Designing a nanobody against a Cupriavidus DUF3562 domain-containing protein

The starting design is a 117-residue nanobody that sets its three CDR loops and some framework against a mostly helical face of a DUF3562 domain-containing protein from Cupriavidus.

Target: MKHDSDEGRELEIRNVLINKWDPIGIKDVPEARDEYDSYIPAILELIERGADLDVLSSYLVWVEAERIGLPVRLAIAKEVANELLTHNRSH

Starting design: QVQLQESGGGLVQPGGSLRLSCAASGSFSSISFMGWYRQAPGKQRELVAAIFDLDVGEYADSVKGRFTISRDNAKNTVYLQMNSLKPEDTAVYYCTAFELLSVLTYWGQGTQVTVSS

This is the structural model for those sequences.
Amino acid sequence: MKHDSDEGRELEIRNVLINKWDPIGIKDVPEARDEYDSYIPAILELIERGADLDVLSSYLVWVEAERIGLPVRLAIAKEVANELLTHNRSH
Amino acid sequence: QVQLQESGGGLVQPGGSLRLSCAASGSFSSISFMGWYRQAPGKQRELVAAIFDLDVGEYADSVKGRFTISRDNAKNTVYLQMNSLKPEDTAVYYCTAFELLSVLTYWGQGTQVTVSS
């Protein structure tokens, strides 16, 4: 149960990153669906430590600008961060 | 403008330890994230570690379990504790700071780390 819960959270995050964020544009390339997986541990840790919208969207902006080297899309990053927080908050 | 000053590099034997420090100074509105990159001769520059809000760290696979990033927000300083050093860790290590509002990454001048018997 505990490990299954963590795997389910990782899958939810992966799906949001691929379908809603997707700065590289790989959502229709099945072989590339793990492209964003390296960012999932930091996203999970941020959420578990109580990150708010600004904190989580700032991480996504950093990945866009620094790790990927693409133009920053702050509004999209905020929308994605909000969805991640909504799906992964506990009562 | 942000200035980054690295220190703590040097020559060390395999299995040894070093602690790098990087102090940020100058005119900036906010520093969102700090980190370390390294570049060995003939290789591309690679992320070693970065530290984010709430002290969440991200590490390259090659250094996980051996290196630890931390920071002192009162001093605007980031640290990289490097344990169990290997010859493959030999590189120039660069401190970085990311300023969110300007979308700018600042780089230090680099400090040499050499792991050799």

Numbering is sequential along each chain, with no antibody scheme. The binder's F33, A50, F52 and F98 gather around target W62, while CDR2 reaches toward target R49. Binder Y37 and T105 hydrogen-bond to target E66, and binder E58 pairs with target R67.

All structures and binding outcomes here are computed predictions, and none has been measured. Each mutant is made from and compared with the working design, the best so far. Substitutions are always in the binder.

Problem 1. F52 lies against target Y59 and W62, F98 against target V61, W62 and A65, and L100 against target S58 and V61. What do F52->W, F98->Y and L100->A do together?

Solution. Predicted binding is much weaker, and no reliable pose emerges. Larger rings may crowd target W62 while alanine gives up packing, but these effects cannot be separated.

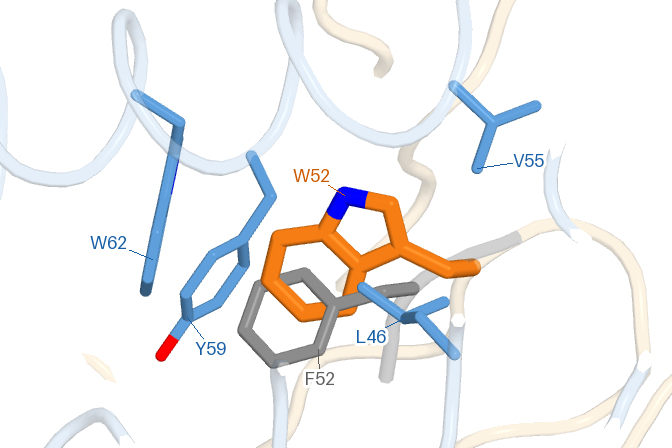
F52->W near target L46, V55, Y59 and W62, with the old side chain gray, the new one orange and target residues blue. Throughout, dashed lines are the polar contacts of just the one model drawn; the text counts only contacts that most of the models share.

Problem 2. F33 touches target S58, Y59 and W62, and V103 touches target V72. What happens if F33->K and V103->W are combined with F52->T and L100->H?

Solution. The set is predicted to weaken binding greatly. The mutant has no dependable placement, so contacts cannot identify a cause. The starting design remains the working design.

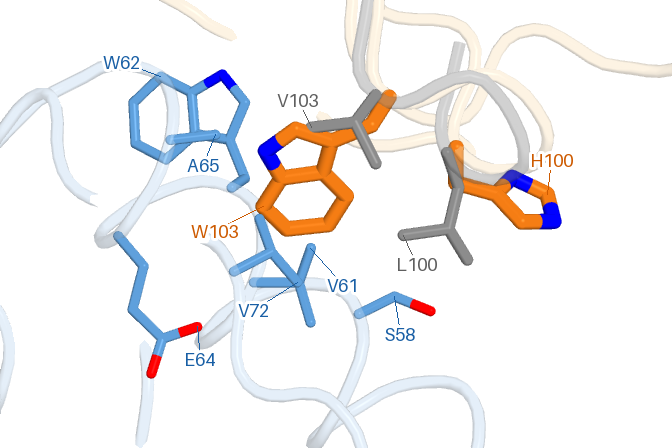
V103->W and L100->H, overlaid on the earlier pose, near target S58, V61, W62 and V72.

Problem 3. What does F33->I do alone, replacing the ring that meets target S58, Y59 and W62?

Solution. Predicted binding is stronger, and this mutant becomes the working design. Of those three target residues, I33 touches only W62, which binder L47 now reaches too. A smaller hydrophobic side chain may let the nanobody settle more closely around the tryptophan.

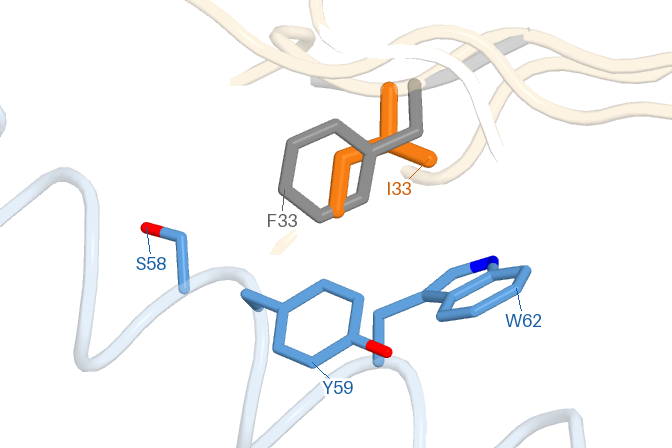
F33->I beside target S58, Y59 and W62.

Problem 4. D53 rests against target V55. How does D53->Y fare?

Solution. It is predicted to weaken binding sharply and is dropped. Y53 still meets target V55, but binder V56 loses target R49. The bulky ring may displace CDR2.

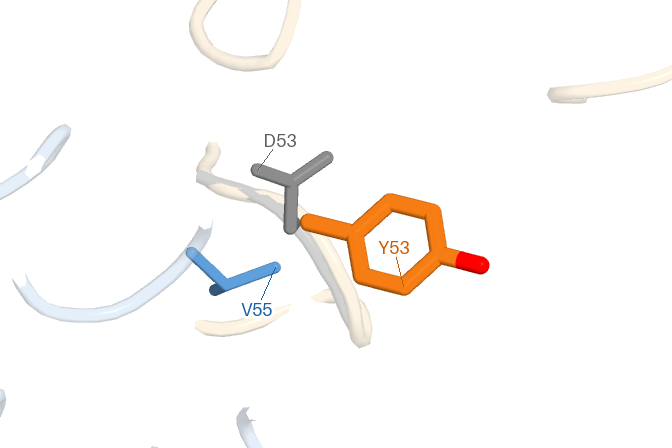
D53->Y beside target V55.

Problem 5. A50 touches target W62, and L54 lies against target R49 and A51, with a backbone hydrogen bond to R49. F98 and L100 cover the target around V61. What follows from A50->I, L54->E, F98->R and L100->V?

Solution. Predicted binding is far weaker, and the nanobody docks differently. R98 forms a salt bridge with target D52 and touches target V55, while V100 moves to target Y59 and W62. I50 only grazes target D54, and E54 has no lasting partner. Putting charges in place of hydrophobic side chains may undermine the original pose.

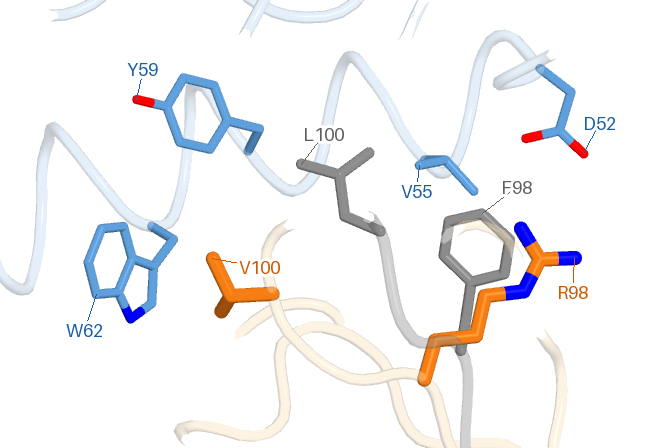
F98->R and L100->V, with the two binders superimposed, near target D52, V55, Y59 and W62.

Problem 6. F52 contacts target Y59 and W62, D55 skims target R49, and F98 contacts target V61, W62, A65 and E66. What is the effect of F52->T, D55->S and F98->N?

Solution. Together they are predicted to strengthen binding, and all three enter the working design. T52 meets target L46, while S55 and N98 only brush target R49 and W62, respectively. Binder L54 gains target L46, binder E58 adds packing against target Y59, and binder L100 trades target V61 for D54. Binder D53 and V56 lose their hold on target V55 and R49. Removing two rings may let the loops reseat, though no single substitution can take the credit.

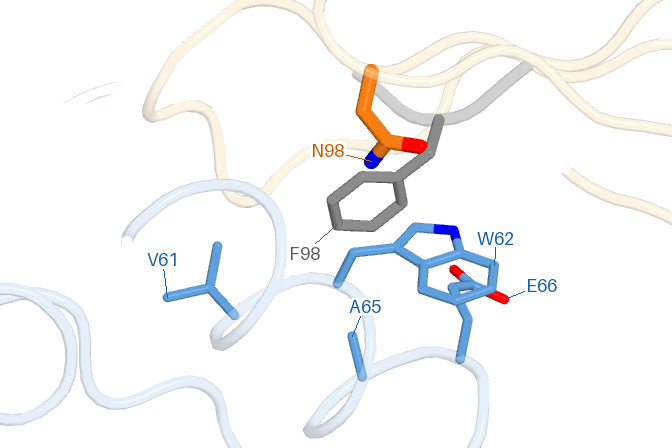
F98->N near target V61, W62, A65 and E66.

Problem 7. S32 and D53 lightly touch target S58 and V55, respectively. L100 lies against target D54 and V55, and V103 against target V72. What do S32->V, D53->V, L100->K and V103->P do?

Solution. Predicted binding is stronger, so all four are carried forward. Both new valines pack against target V55, and V32 also meets target S58. K100 lies against target D54, without a modelled salt bridge, and P103 keeps target V72. Binder E58 gains target A42, and binder L101 gains target L74. Better hydrophobic cover of target V55 is one plausible contribution.

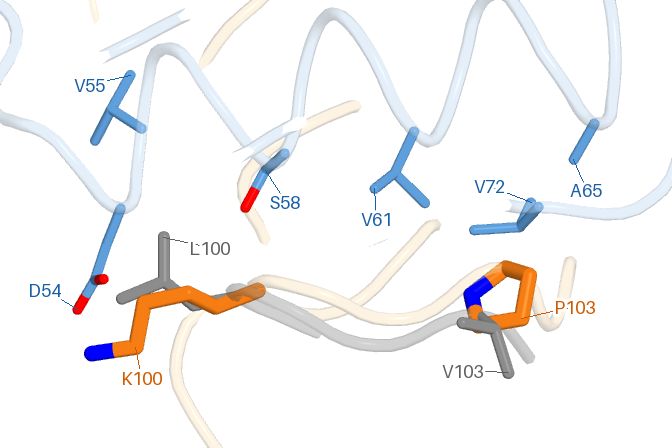
L100->K and V103->P near target D54, V55, V61 and V72.

Problem 8. T52 sits against target L46. What happens with T52->Y?

Solution. Predicted binding is much weaker, so threonine stays. Y52 touches target L46, Y59 and W62, but binder I33 and E58 both lose their packing against Y59. The ring apparently gains its contacts at its neighbors' expense.

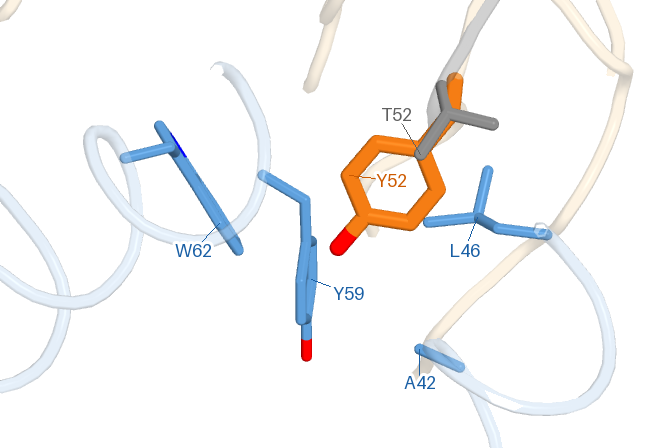
T52->Y among target A42, L46, Y59 and W62.

Problem 9. T52 and L54 share target L46, L54 also holds target R49 and A51, and V53 covers target V55. E58 touches target A42, hydrogen-bonds to target Y59 and forms a salt bridge with target R67. How do T52->N, V53->N, L54->Y and E58->D fare?

Solution. They are predicted to weaken binding severely, leaving no trustworthy pose. Altering so much of CDR2 may disturb packing and polar contacts at once.

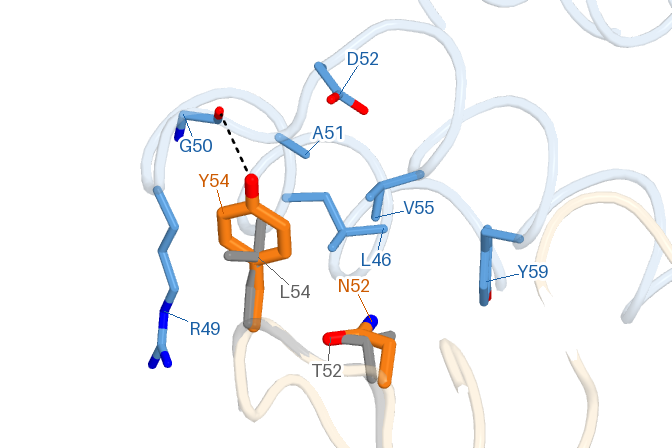
L54->Y and T52->N near target L46, R49, A51 and V55.

Problem 10. What does E58->D do by itself, at the position that links target A42, Y59 and R67?

Solution. Predicted binding is weaker, and glutamate is retained. D58 keeps the salt bridge to target R67 but loses target A42 and Y59, including the hydrogen bond. Aspartate has the same charge with one carbon fewer, so reach appears to matter.

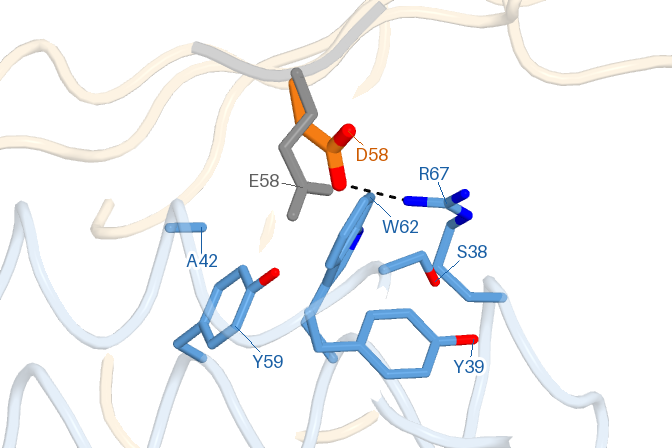
E58->D near target A42, Y59 and R67.

Problem 11. S55 makes only glancing contact with target R49. What comes of S55->L?

Solution. Predicted binding is about the same, and serine stays. Leucine also just skims target R49, suggesting that this position offers little surface to bury.

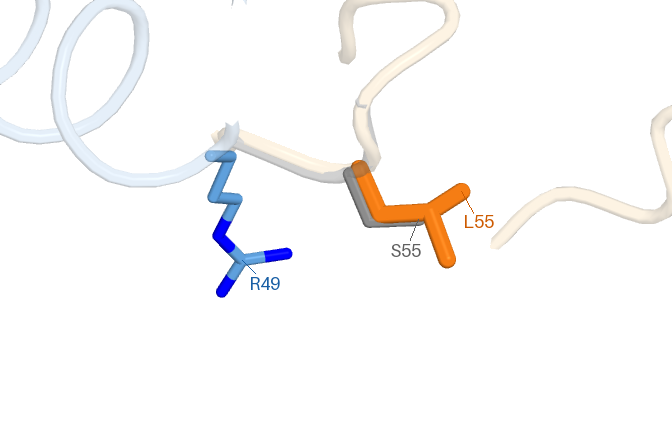
S55->L beside target R49.

Problem 12. In the working design, I33 touches both target Y59 and W62. What is the effect of I33->L?

Solution. There is little change in predicted binding, so isoleucine is kept. L33 holds target W62 but not Y59. A similarly sized aliphatic side chain against the tryptophan seems sufficient.

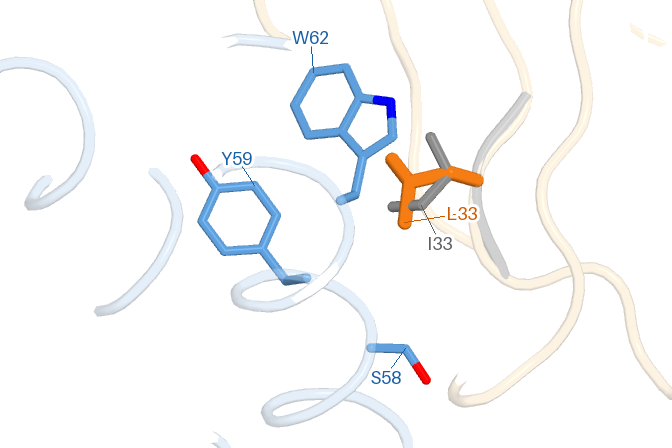
I33->L beside target S58, Y59 and W62.

Problem 13. I33 and A50 both contact target W62, and N98 grazes it. What happens with I33->F, A50->R and N98->L?

Solution. Predicted binding is far weaker, with no convincing pose. All three add bulk around one tryptophan, so crowding is plausible and would fit the earlier gain from F33->I.

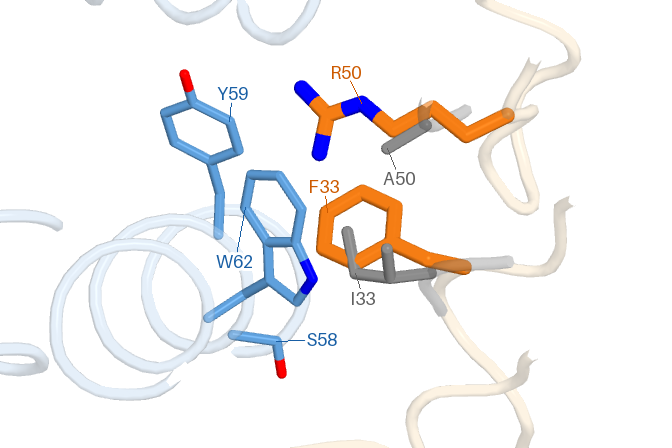
I33->F and A50->R near target S58, Y59 and W62.

Problem 14. L54 lies against target L46, R49 and A51, and its backbone hydrogen-bonds to R49. How does L54->M compare?

Solution. Predicted binding is essentially unchanged, and leucine remains. M54 preserves these contacts and adds target G50, while binder P103 picks up target V61. Methionine probably does the same hydrophobic job, with the extra contacts adding little.

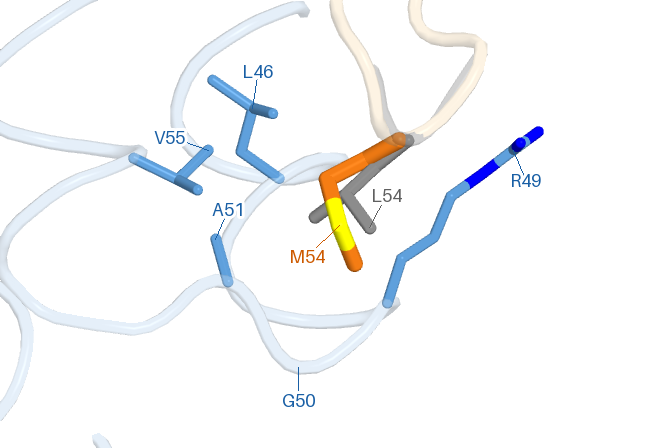
L54->M near target L46, R49, G50 and A51.

Problem 15. V32 covers target V55 and S58. What does V32->I do?

Solution. The substitution leaves predicted binding about level and is not adopted. I32 has the same partners, and binder P103 again reaches target V61. The additional carbon seems to fit without helping.

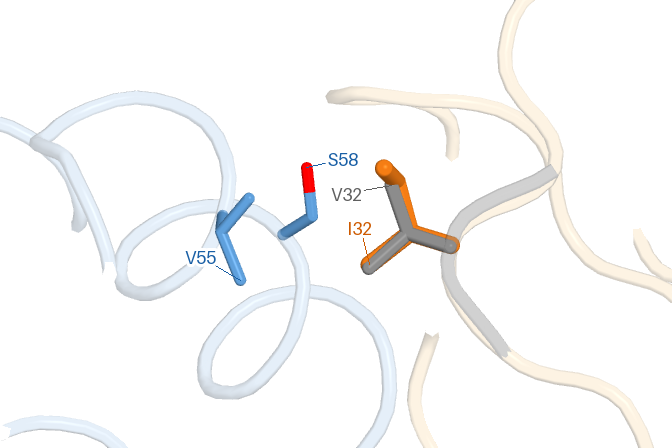
V32->I beside target V55 and S58.

Problem 16. T52 meets target L46, L54 holds the patch around target R49, and S102 brushes target V61. L101 contacts target D54, S57, L74 and K78, with a backbone hydrogen bond to target S58. What follows from T52->A, L54->Y, L101->D and S102->L?

Solution. The combination is predicted to weaken binding greatly, and the pose becomes uncertain. D101 would put a negative charge near target D54 and remove hydrophobic packing, but the other substitutions could also be responsible.

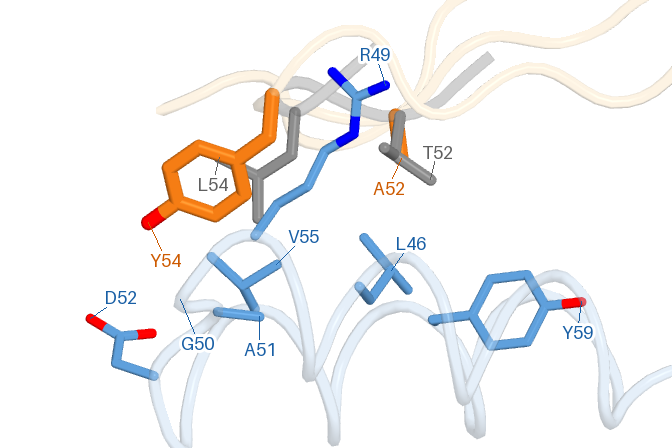
L54->Y and T52->A near target L46, R49, A51 and V55.

Problem 17. I33 touches target Y59 and W62, E58 bonds to target Y59 and R67, and T105 hydrogen-bonds to target E66. How do I33->V, E58->L and T105->I fare?

Solution. Predicted binding is much weaker, and the working design stands. V33 and L58 touch only target W62, and I105 rests against target E66 without a hydrogen bond. Losing polar links that hydrophobic side chains cannot make is the likely cause.

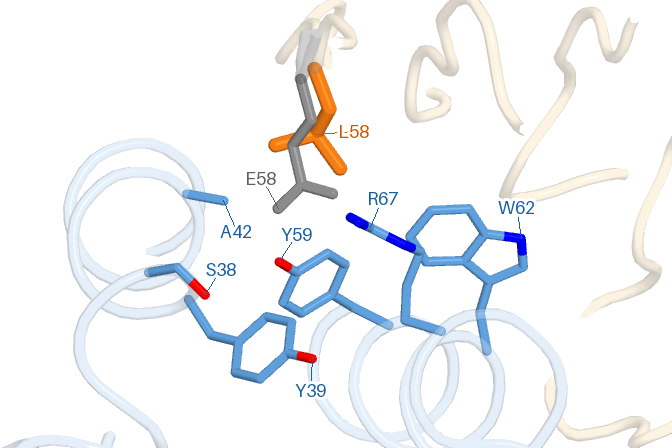
E58->L near target A42, Y59, W62 and R67.

The best design overall is mutant 7, which carries S32->V, F33->I, F52->T, D53->V, D55->S, F98->N, L100->K and V103->P. Its predicted binding is far stronger than the starting design's, and its interface is modelled with confidence.

Final design: QVQLQESGGGLVQPGGSLRLSCAASGSFSSIVIMGWYRQAPGKQRELVAAITVLSVGEYADSVKGRFTISRDNAKNTVYLQMNSLKPEDTAVYYCTANEKLSPLTYWGQGTQVTVSS

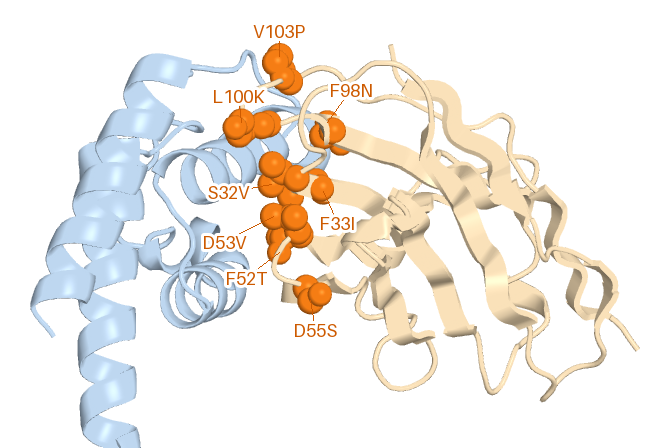
The whole final complex, with the target pale blue, the binder pale orange and side chains that differ from the start as orange spheres.

For this target, the predictions favor compact side chains around its Y59 and W62: isoleucine or leucine at binder position 33, with A50 and T52 nearby. They also favor hydrophobic cover on either side. Binder V32 and V53 meet target V55, leucine or methionine at binder position 54 fills the patch at target L46, R49 and A51, and binder L101 and P103 reach target L74 and V72.

Among polar contacts, binder position 58 is best served by glutamate, long enough to reach both target Y59 and R67. Binder Y37 and T105 keep their hydrogen bonds to target E66 in the best design, though neither is tested alone.

The predictions argue against tyrosine at binder positions 52 and 53, phenylalanine at 33 and a shorter acid at 58. Less certainly, because the evidence comes from combined substitutions, they discourage crowding target W62 or replacing polar links with hydrophobic side chains.